# Nanobody substitutions against a biotin operon repressor

The target was the biotin operon repressor of Desulfoprunum benzoelyticum, in a sequence that may represent a single domain. The site combined a largely hydrophobic helical surface near the N-terminus with nearby loops and the C-terminal tail. All structures and outcomes here were computed, and none was checked by experiment.

Target sequence: MVEMLGEMLGEMLGETRYAILSRIQQNPEITTVKLAQELGLSTTAVEKQIGLLKEQGYLKRVGPAKGGHWQVVAG

Starting nanobody sequence: QVQLVETGGGLVQAGGSLRLSCAASGSTSSIFLMGWFRQAPGKEREFVATINSRGDSTYYADSVKGRFTISRDNGKNMVYLQMHSLKPEDTAIYYCAAASLGSSRSRLFDYYWGQGTQVTVSS

Modelled complex:
Amino acid sequence: MVEMLGEMLGEMLGETRYAILSRIQQNPEITTVKLAQELGLSTTAVEKQIGLLKEQGYLKRVGPAKGGHWQVVAG
Amino acid sequence: QVQLVETGGGLVQAGGSLRLSCAASGSTSSIFLMGWFRQAPGKEREFVATINSRGDSTYYADSVKGRFTISRDNGKNMVYLQMHSLKPEDTAIYYCAAASLGSSRSRLFDYYWGQGTQVTVSS
């Protein structure tokens, strides 16, 4: 039951975006460098995915570019 | 915490139409995704359709694509499943489900289910 909903979320978001949101939820101050290392992606690819998540309304930046944090939002 | 209540189930002849409703209450502003699942007698629960919180992204199981439409009314925290061209194979208990942003940093989503509403399609 719970696995079915999790699988559908993975299919709708894509595994990379799901993983980014999950890691940000756990660590809102995570850097793009750290995300890229954990996911095995380039920093450019991570920045692109973050941009898409922001456009979709699932992610927003809180505070200044340096010293701020990410917030996962429902849209 | 989120509570989900389904309505609109019933008996309908093959080829007919039916509209299910799901009313969400509680902490509804954190709902990320809502959807419908169904379970026929003797079978596992299966995915039917899902919609995001904004209402601009939907996804359907192949077996219902083109016949069922999911929609929502955010002002009323309602999600609907409009079913057309119903077949006896669509007979099942239909469950509303929601994924809400998790209350714990260790979990991205919490999941909620309604009690289900029976849909019976006669030949």
């Amino acid at each position: 039951m719970v696995e079915m909903l999790g699988e559908m979320l993975g299919e709708m978001l894509g595994e990379t975006r799901y993983a980014i949101l999950s890691r940000i939820q756990q660590n809102p101050e995570i850097t793009t460098v750290k995300l890229a290392q954990e996911l095995g992606l380039s920093t450019t690819a991570v920045e692109k995915q973050i941009g898409l998540l922001k456009e979709q309304g699932y992610l927003k930046r809180v505070g200044p570019a340096k010293g701020g944090h990410w917030q996962v939002v429902a849209g | 915490q989120v509570q989900l209540v389904e309505t609109g189930g019933g008996l309908v002849q093959a080829g007919g139409s039916l509209r299910l409703s799901c009313a969400a209450s509680g902490s509804t502003s954190s709902i990320f995704l809502m959807g419908w699942f169904r379970q026929a007698p003797g079978k596992e629960r299966e995915f039917v359709a899902t919609i995001n919180s904004r209402g601009d992204s939907t996804y359907y199981a192949d077996s219902v694509k083109g016949r069922f439409t999911i929609s929502r009314d955010n002002g009323k925290n309602m999600v609907y499943l409009q079913m057309h061209s119903l077949k006896p194979e669509d007979t099942a208990i239909y469950y509303c489900a929601a994924a809400s942003l998790g209350s714990s940093r260790s979990r991205l989503f919490d999941y909620y289910w309604g009690q289900g509403t029976q849909v019976t399609v006669s030949s």

Residues are numbered sequentially along each chain, not by an antibody scheme. Each variant was made from, and compared with, the best design up to that point, called the incumbent.

## Arg54Ile

With Arg54Ile, the binder was predicted to underperform the incumbent. Arg54, in CDR2, had hydrogen-bonded to the backbone of target Gln56 and rested against that residue and Gly75. The variant could not be placed reliably on the target. A purely hydrocarbon side chain may be a poor match for this polar edge of the site.

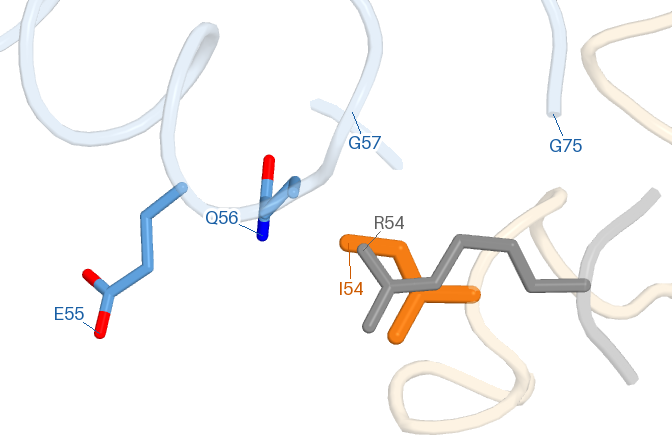
Arg54Ile near target Gln56 and Gly75, with the old side chain in gray, the new one in orange and target residues in blue. Here and below, any dashes link polar atoms that lie close in one sampled model; a bond that most other predictions lack is treated as absent in the text.

## Ser30Leu

Modeling suggested that the binder retained its affinity upon Ser30Leu. Serine at this CDR1 position only grazed target Ala74, and leucine did the same. The added hydrophobic bulk apparently found nothing to bury against, and Ser30 stayed.

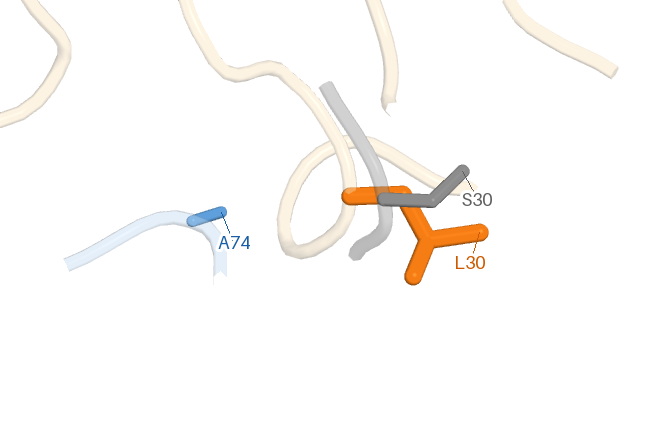
Ser30Leu beside target Ala74.

## Phe32Ile

For the binder carrying Phe32Ile, predicted association was disfavored relative to the incumbent. Phe32, in CDR1, had bridged target Leu9, Leu13, Tyr58 and Ala74, and without it no dependable pose emerged. Isoleucine is also hydrophobic, but it is shorter and may have been unable to span that space in this design.

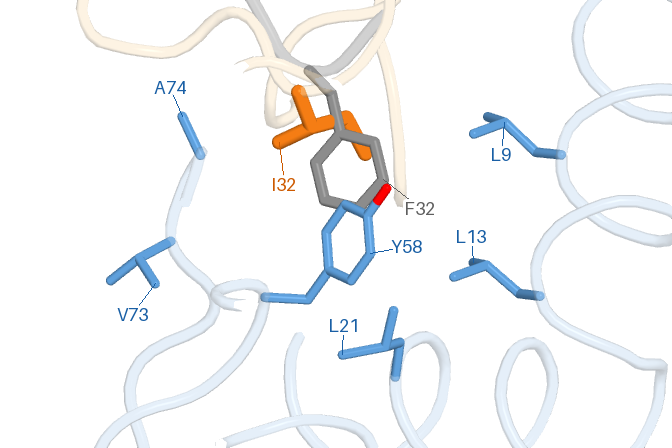
Phe32Ile among target Leu9, Leu13, Tyr58 and Ala74.

## Leu33Asp

The modeled complex suggested that Leu33Asp loosened binding. Leu33, in CDR1, had lain against target Leu9 and Met12, whereas the aspartate variant had no trustworthy placement. Burying a carboxylate against nonpolar side chains costs it its water and offers no partner in return, which probably explains the loss.

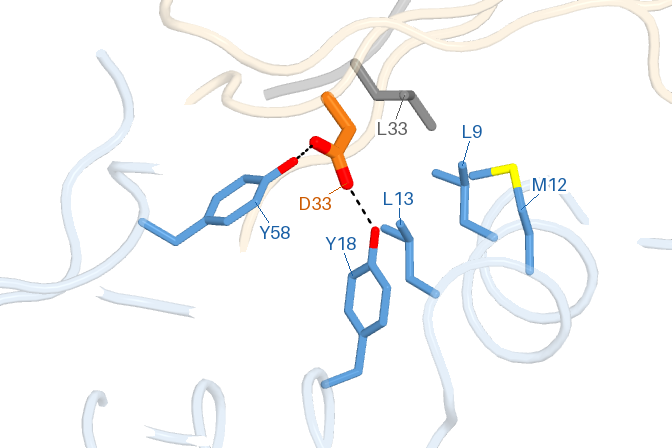
Leu33Asp facing target Leu9 and Met12.

## Asn52Gly

The Asn52Gly variant was predicted to perform like the incumbent. Asn52, in CDR2, had hydrogen-bonded to target Tyr58, while glycine made no lasting contact.

The pose shifted. Binder Phe32 picked up target Met12, Leu33 moved from target Met12 to Met8, and framework Phe37 reached target Met1. Meanwhile binder Leu101 and Leu108 left target Val72 and Leu21, respectively. The hydrogen bond seemed dispensable, perhaps because repacking made up for it, but with no gain Asn52 was kept.

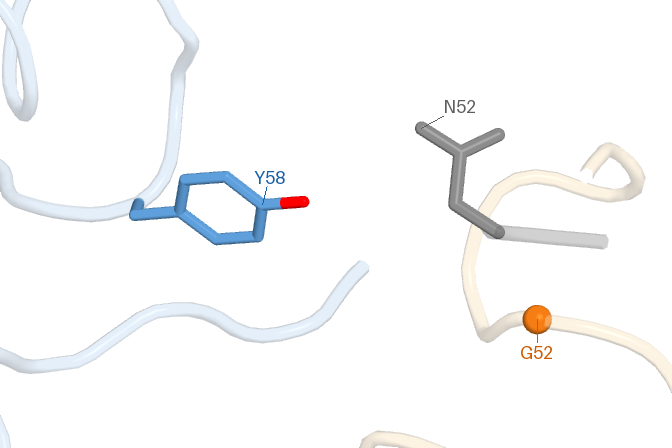
Asn52Gly next to target Tyr58.

## Tyr111Arg

Upon Tyr111Arg, the binder lost affinity according to the modeling. Tyr111, in CDR3, had covered target Val2, Leu5 and Leu9, and the arginine variant yielded no reliable complex. A flexible, charged side chain was probably a poor replacement for a flat ring on this greasy stretch of helix.

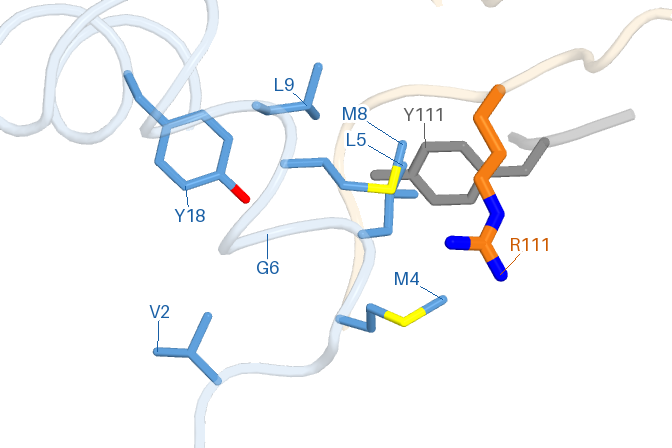
Tyr111Arg over target Val2, Leu5 and Leu9.

## Leu33Ile/Arg54Thr

With Leu33Ile/Arg54Thr, computed association was on par with the incumbent, and the pair was not carried forward. Ile33 preserved leucine's packing on target Leu9 and Met12, consistent with a need for a nonpolar residue there. Thr54 gave up arginine's contacts with target Gln56 and Gly75, including the hydrogen bond.

That bond was therefore not essential in this combination. Threonine may have been tolerated at position 54, where isoleucine was not, because it is smaller and polar, although the paired substitutions could also have offset each other.

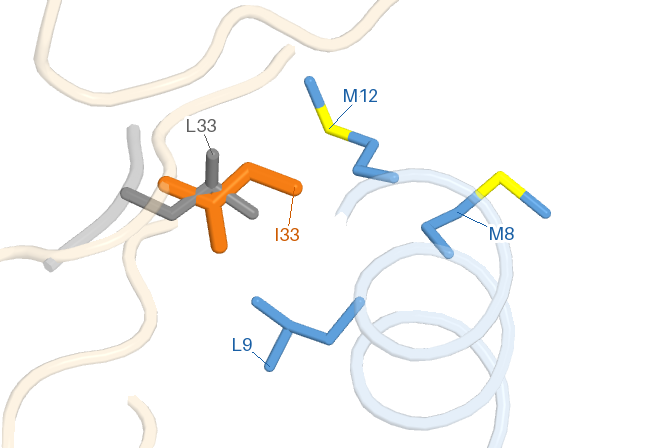
Leu33Ile against target Met8, Leu9 and Met12.

## Gly55Gln

In the model, Gly55Gln weakened binding relative to the incumbent. Gly55, in CDR2, had no persistent contact with the target, yet the variant could not be posed with any certainty. The contacts do not explain this. Glycine may have permitted a backbone turn that glutamine adopts less easily.

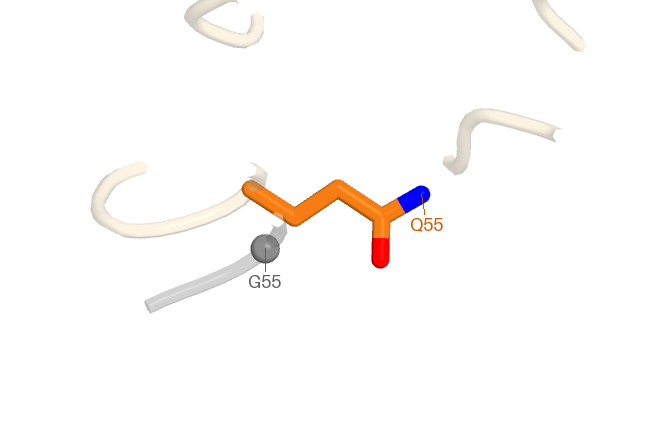
Gly55Gln, with no target residue close enough to be drawn.

## Ser57Trp

The Ser57Trp variant was predicted to outperform the incumbent by a wide margin, and it took its place. Ser57, in CDR2, had only brushed target Met12, whereas tryptophan packed against both Met12 and Glu11. Its broad indole ring probably covered helical surface that serine had left exposed, since methionine and the aliphatic part of glutamate can both support such a ring.

Other contacts adjusted as well. Binder Leu33 traded target Met12 for Met8, Thr50 also settled on target Met8, and Tyr111 reached target Gly6.

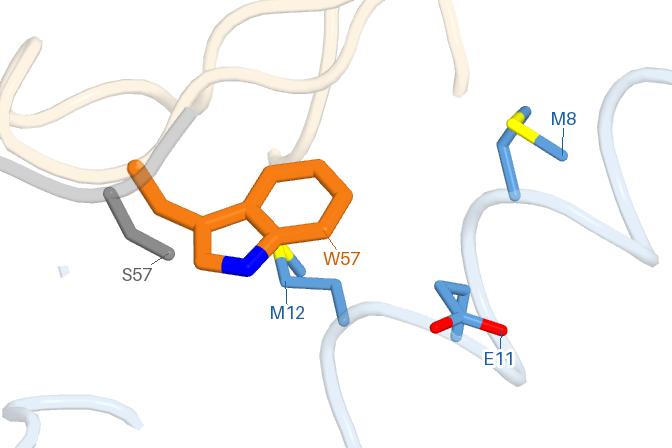
Ser57Trp alongside target Met8, Glu11 and Met12.

## Phe32Ile in the Trp57 background

Modeling suggested that the binder now retained its affinity upon Phe32Ile, and the incumbent stood. In this background Phe32 lay against target Tyr58, Val72, Val73 and Ala74. Isoleucine kept Tyr58, lost the rest and reached target Met12, while binder Leu101 took up target Ala74.

The same substitution had been unfavorable in the starting design. Trp57 may have anchored the complex well enough for the packing to rearrange around a smaller residue.

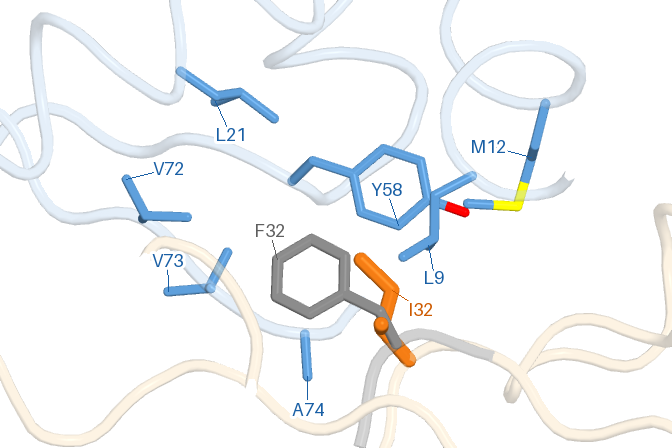
Phe32Ile between target Met12, Tyr58 and the Val72 to Ala74 segment.

## Trp57Leu

For the binder carrying Trp57Leu, association was predicted to be less favorable than for the incumbent. Leucine abandoned target Glu11 and Met12 and only skimmed Gln56 and Tyr58. Binder Leu33 lost target Met8, and Phe32 exchanged target Val72 and Val73 for Leu13.

New contacts from binder Leu101 to target Ala74 and from Trp113 to target Leu5 did not compensate. Taken with the serine result, this suggested that position 57 benefited from the size and flat shape of tryptophan, beyond hydrophobicity alone.

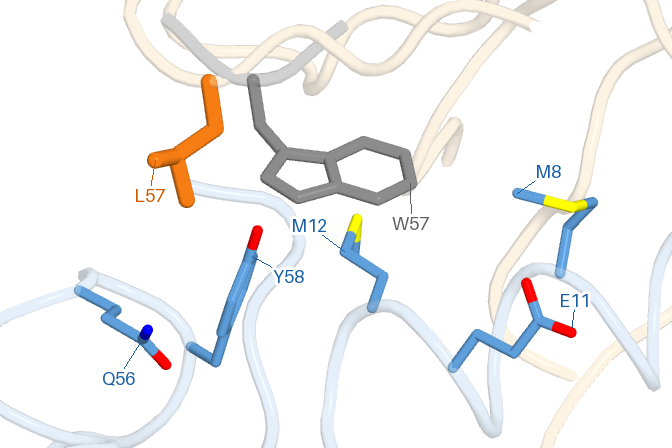
Trp57Leu near target Glu11, Met12, Gln56 and Tyr58.

## Phe32Met/Arg54Lys

The modeled complex suggested that Phe32Met/Arg54Lys tightened binding, and this variant became the incumbent. Met32 kept phenylalanine's contacts with target Tyr58 and Ala74, and replaced those on Val72 and Val73 with Leu9 and Met12. Lys54 preserved the hydrogen bond to the backbone of target Gln56 and the contact with Gly75, but no longer packed against Gln56. Binder Leu101 also gained target Ala74.

A flexible methionine may fit well between the helix and the loops, while lysine keeps arginine's charge and ability to donate hydrogen bonds. Neither was tried alone, so the gain belongs to the pair.

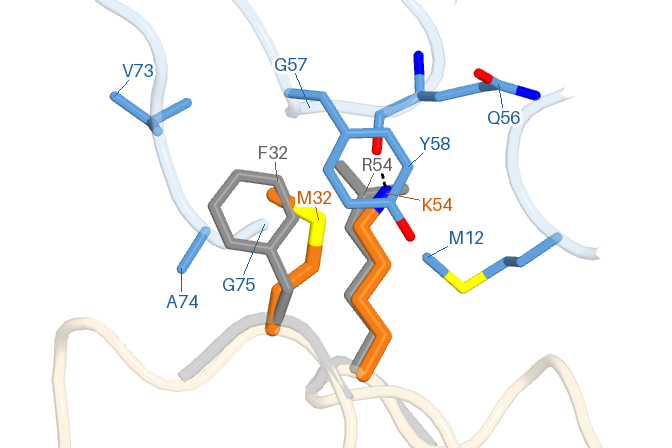
Phe32Met/Arg54Lys with target Met12, Gln56, Tyr58, Ala74 and Gly75.

## Met32Ile

With Met32Ile, the binder fell short of the incumbent in the prediction. Isoleucine held on to target Met12 and Tyr58 but lost Leu9 and Ala74. With Lys54 unchanged, this showed that methionine was preferred to isoleucine here, probably for its longer, unbranched chain. Isoleucine had at best matched the residue it replaced at this position.

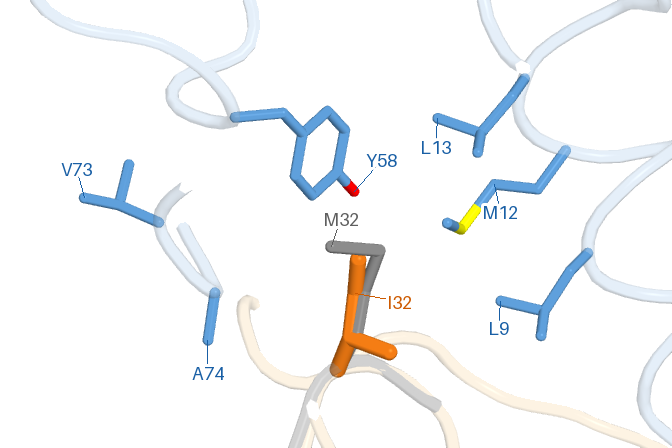
Met32Ile among target Leu9, Met12, Tyr58 and Ala74.

## Ser100Gly

Modeling indicated that the binder lost a great deal of affinity upon Ser100Gly. Neither residue at this CDR3 position made steady contact with the target, but binder Met32 came away from target Leu9 and Met12. The effect was presumably indirect. Glycine may have loosened CDR3 or removed support for the neighboring CDR1, though the contacts alone do not account for so large a drop.

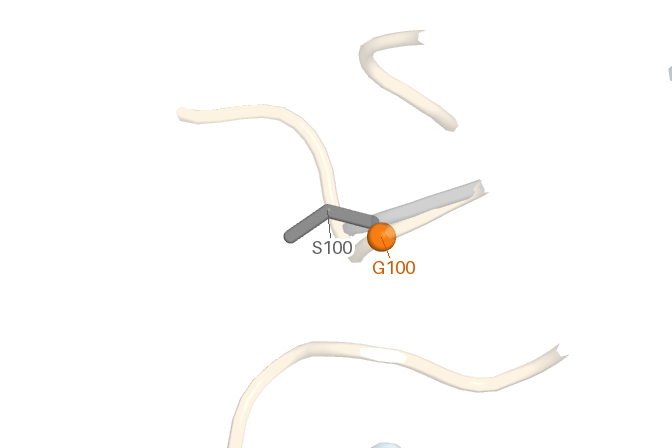
Ser100Gly, with no target residue within drawing distance.

## Leu101Ile

For the binder carrying Leu101Ile, predicted association was favored over the incumbent, and the substitution was adopted. Like leucine, isoleucine at this CDR3 position packed against target Val72, Val73 and Ala74. The difference appeared farther along the loop, where the backbones of binder Ser104 and Arg107 formed hydrogen bonds to target Gln25. Branching close to the backbone restricts its motion, and may have settled CDR3 into a shape that presented those groups.

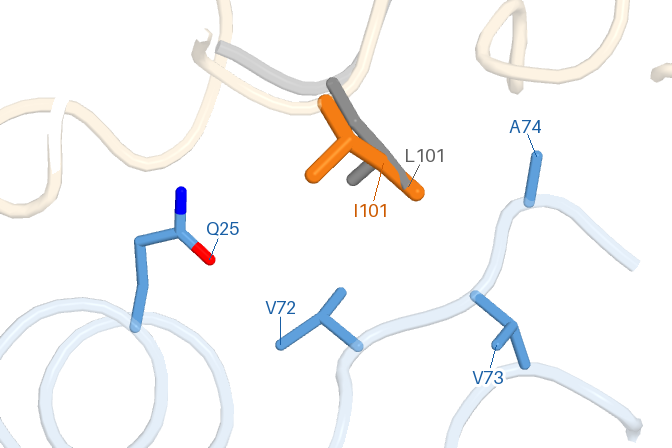
Leu101Ile with target Val72, Val73, Ala74 and Gln25.

## Arg105Leu

The modeled complex suggested that Arg105Leu loosened binding sharply. Arg105, in CDR3, had rested on target Pro28, while leucine made only glancing contact with target Gln25 and Gln26. The backbone hydrogen bonds from binder Ser104 and Arg107 to target Gln25 disappeared, and Tyr111 lost target Val2. Arginine's reach and polar tip probably suited this loop edge and helped keep the rest of CDR3 in position.

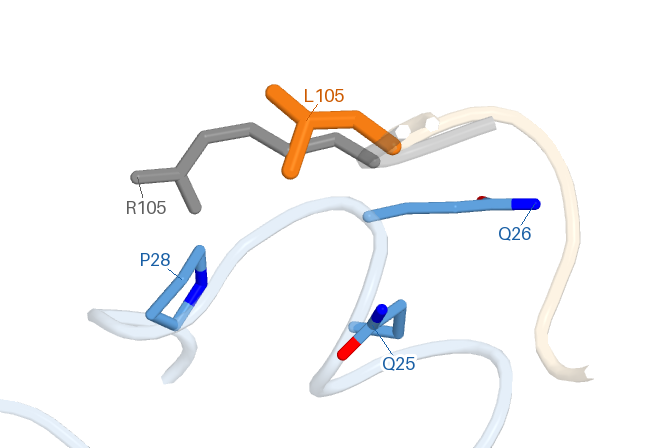
Arg105Leu near target Gln25, Gln26 and Pro28.

## Phe109Val

The Phe109Val variant was predicted to underperform the incumbent. Phe109, in CDR3, had spanned target Leu9 and Tyr18, but valine reached only Leu9. Binder Met32 also lost target Met12, Ala99 lost target Leu9, and Ser104 lost its hydrogen bond to target Gln25.

A new hydrogen bond from binder Tyr111 to the backbone of target Gly6 was not enough to make up for these losses. Valine was probably too small to fill the space that the ring had occupied.

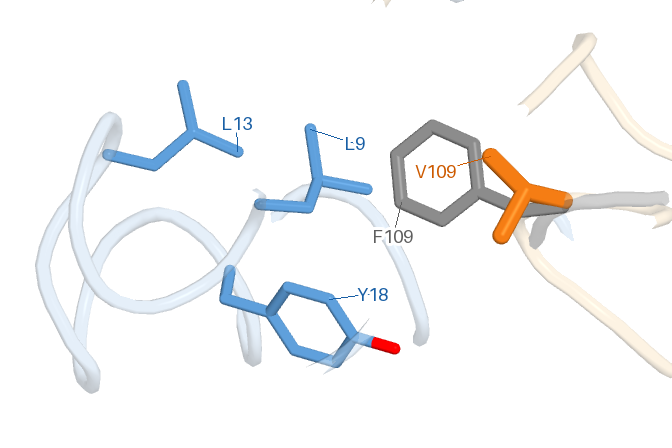
Phe109Val facing target Leu9, Leu13 and Tyr18.

## The resulting design

The best design overall carried Phe32Met/Arg54Lys/Ser57Trp/Leu101Ile. Its interface was modeled with confidence, and it was predicted to bind far better than the starting nanobody.

Final nanobody sequence: QVQLVETGGGLVQAGGSLRLSCAASGSTSSIMLMGWFRQAPGKEREFVATINSKGDWTYYADSVKGRFTISRDNGKNMVYLQMHSLKPEDTAIYYCAAASIGSSRSRLFDYYWGQGTQVTVSS

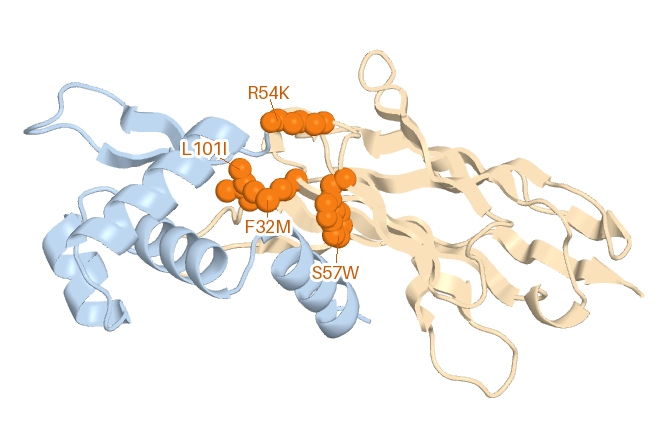
The whole final complex, with the target in pale blue, the binder in pale orange and the side chains that differ from the start as orange spheres.

## What the predictions favored

The predictions favored broad nonpolar coverage of the target's N-terminal helix, especially Leu5, Met8, Leu9 and Met12. On the binder, that meant tryptophan at 57, an aliphatic residue at 33, and aromatic rings at 109 and 111. Methionine at 32, adopted together with lysine at 54, linked that helix to target Tyr58 and Ala74. Binder Phe37, Phe47, Tyr59, Leu108 and Trp113 added packing but were never varied.

Around this core, the models favored isoleucine at binder position 101 against target Val72 to Ala74, arginine at 105 against target Pro28, and a CDR3 backbone placed to hydrogen-bond with target Gln25. Binder position 54 appeared to suit a polar residue, with lysine or arginine able to reach the backbone of target Gln56. Positions 30 and 52 tolerated the substitutions tried.

The predictions argued against adding charge at binder positions 33 or 111, shrinking 57 or 109, replacing Met32 with isoleucine, and putting purely hydrophobic side chains at 54 or 105. They also favored keeping Gly55 and Ser100, which made no steady contact with the target but may have shaped the loops that did.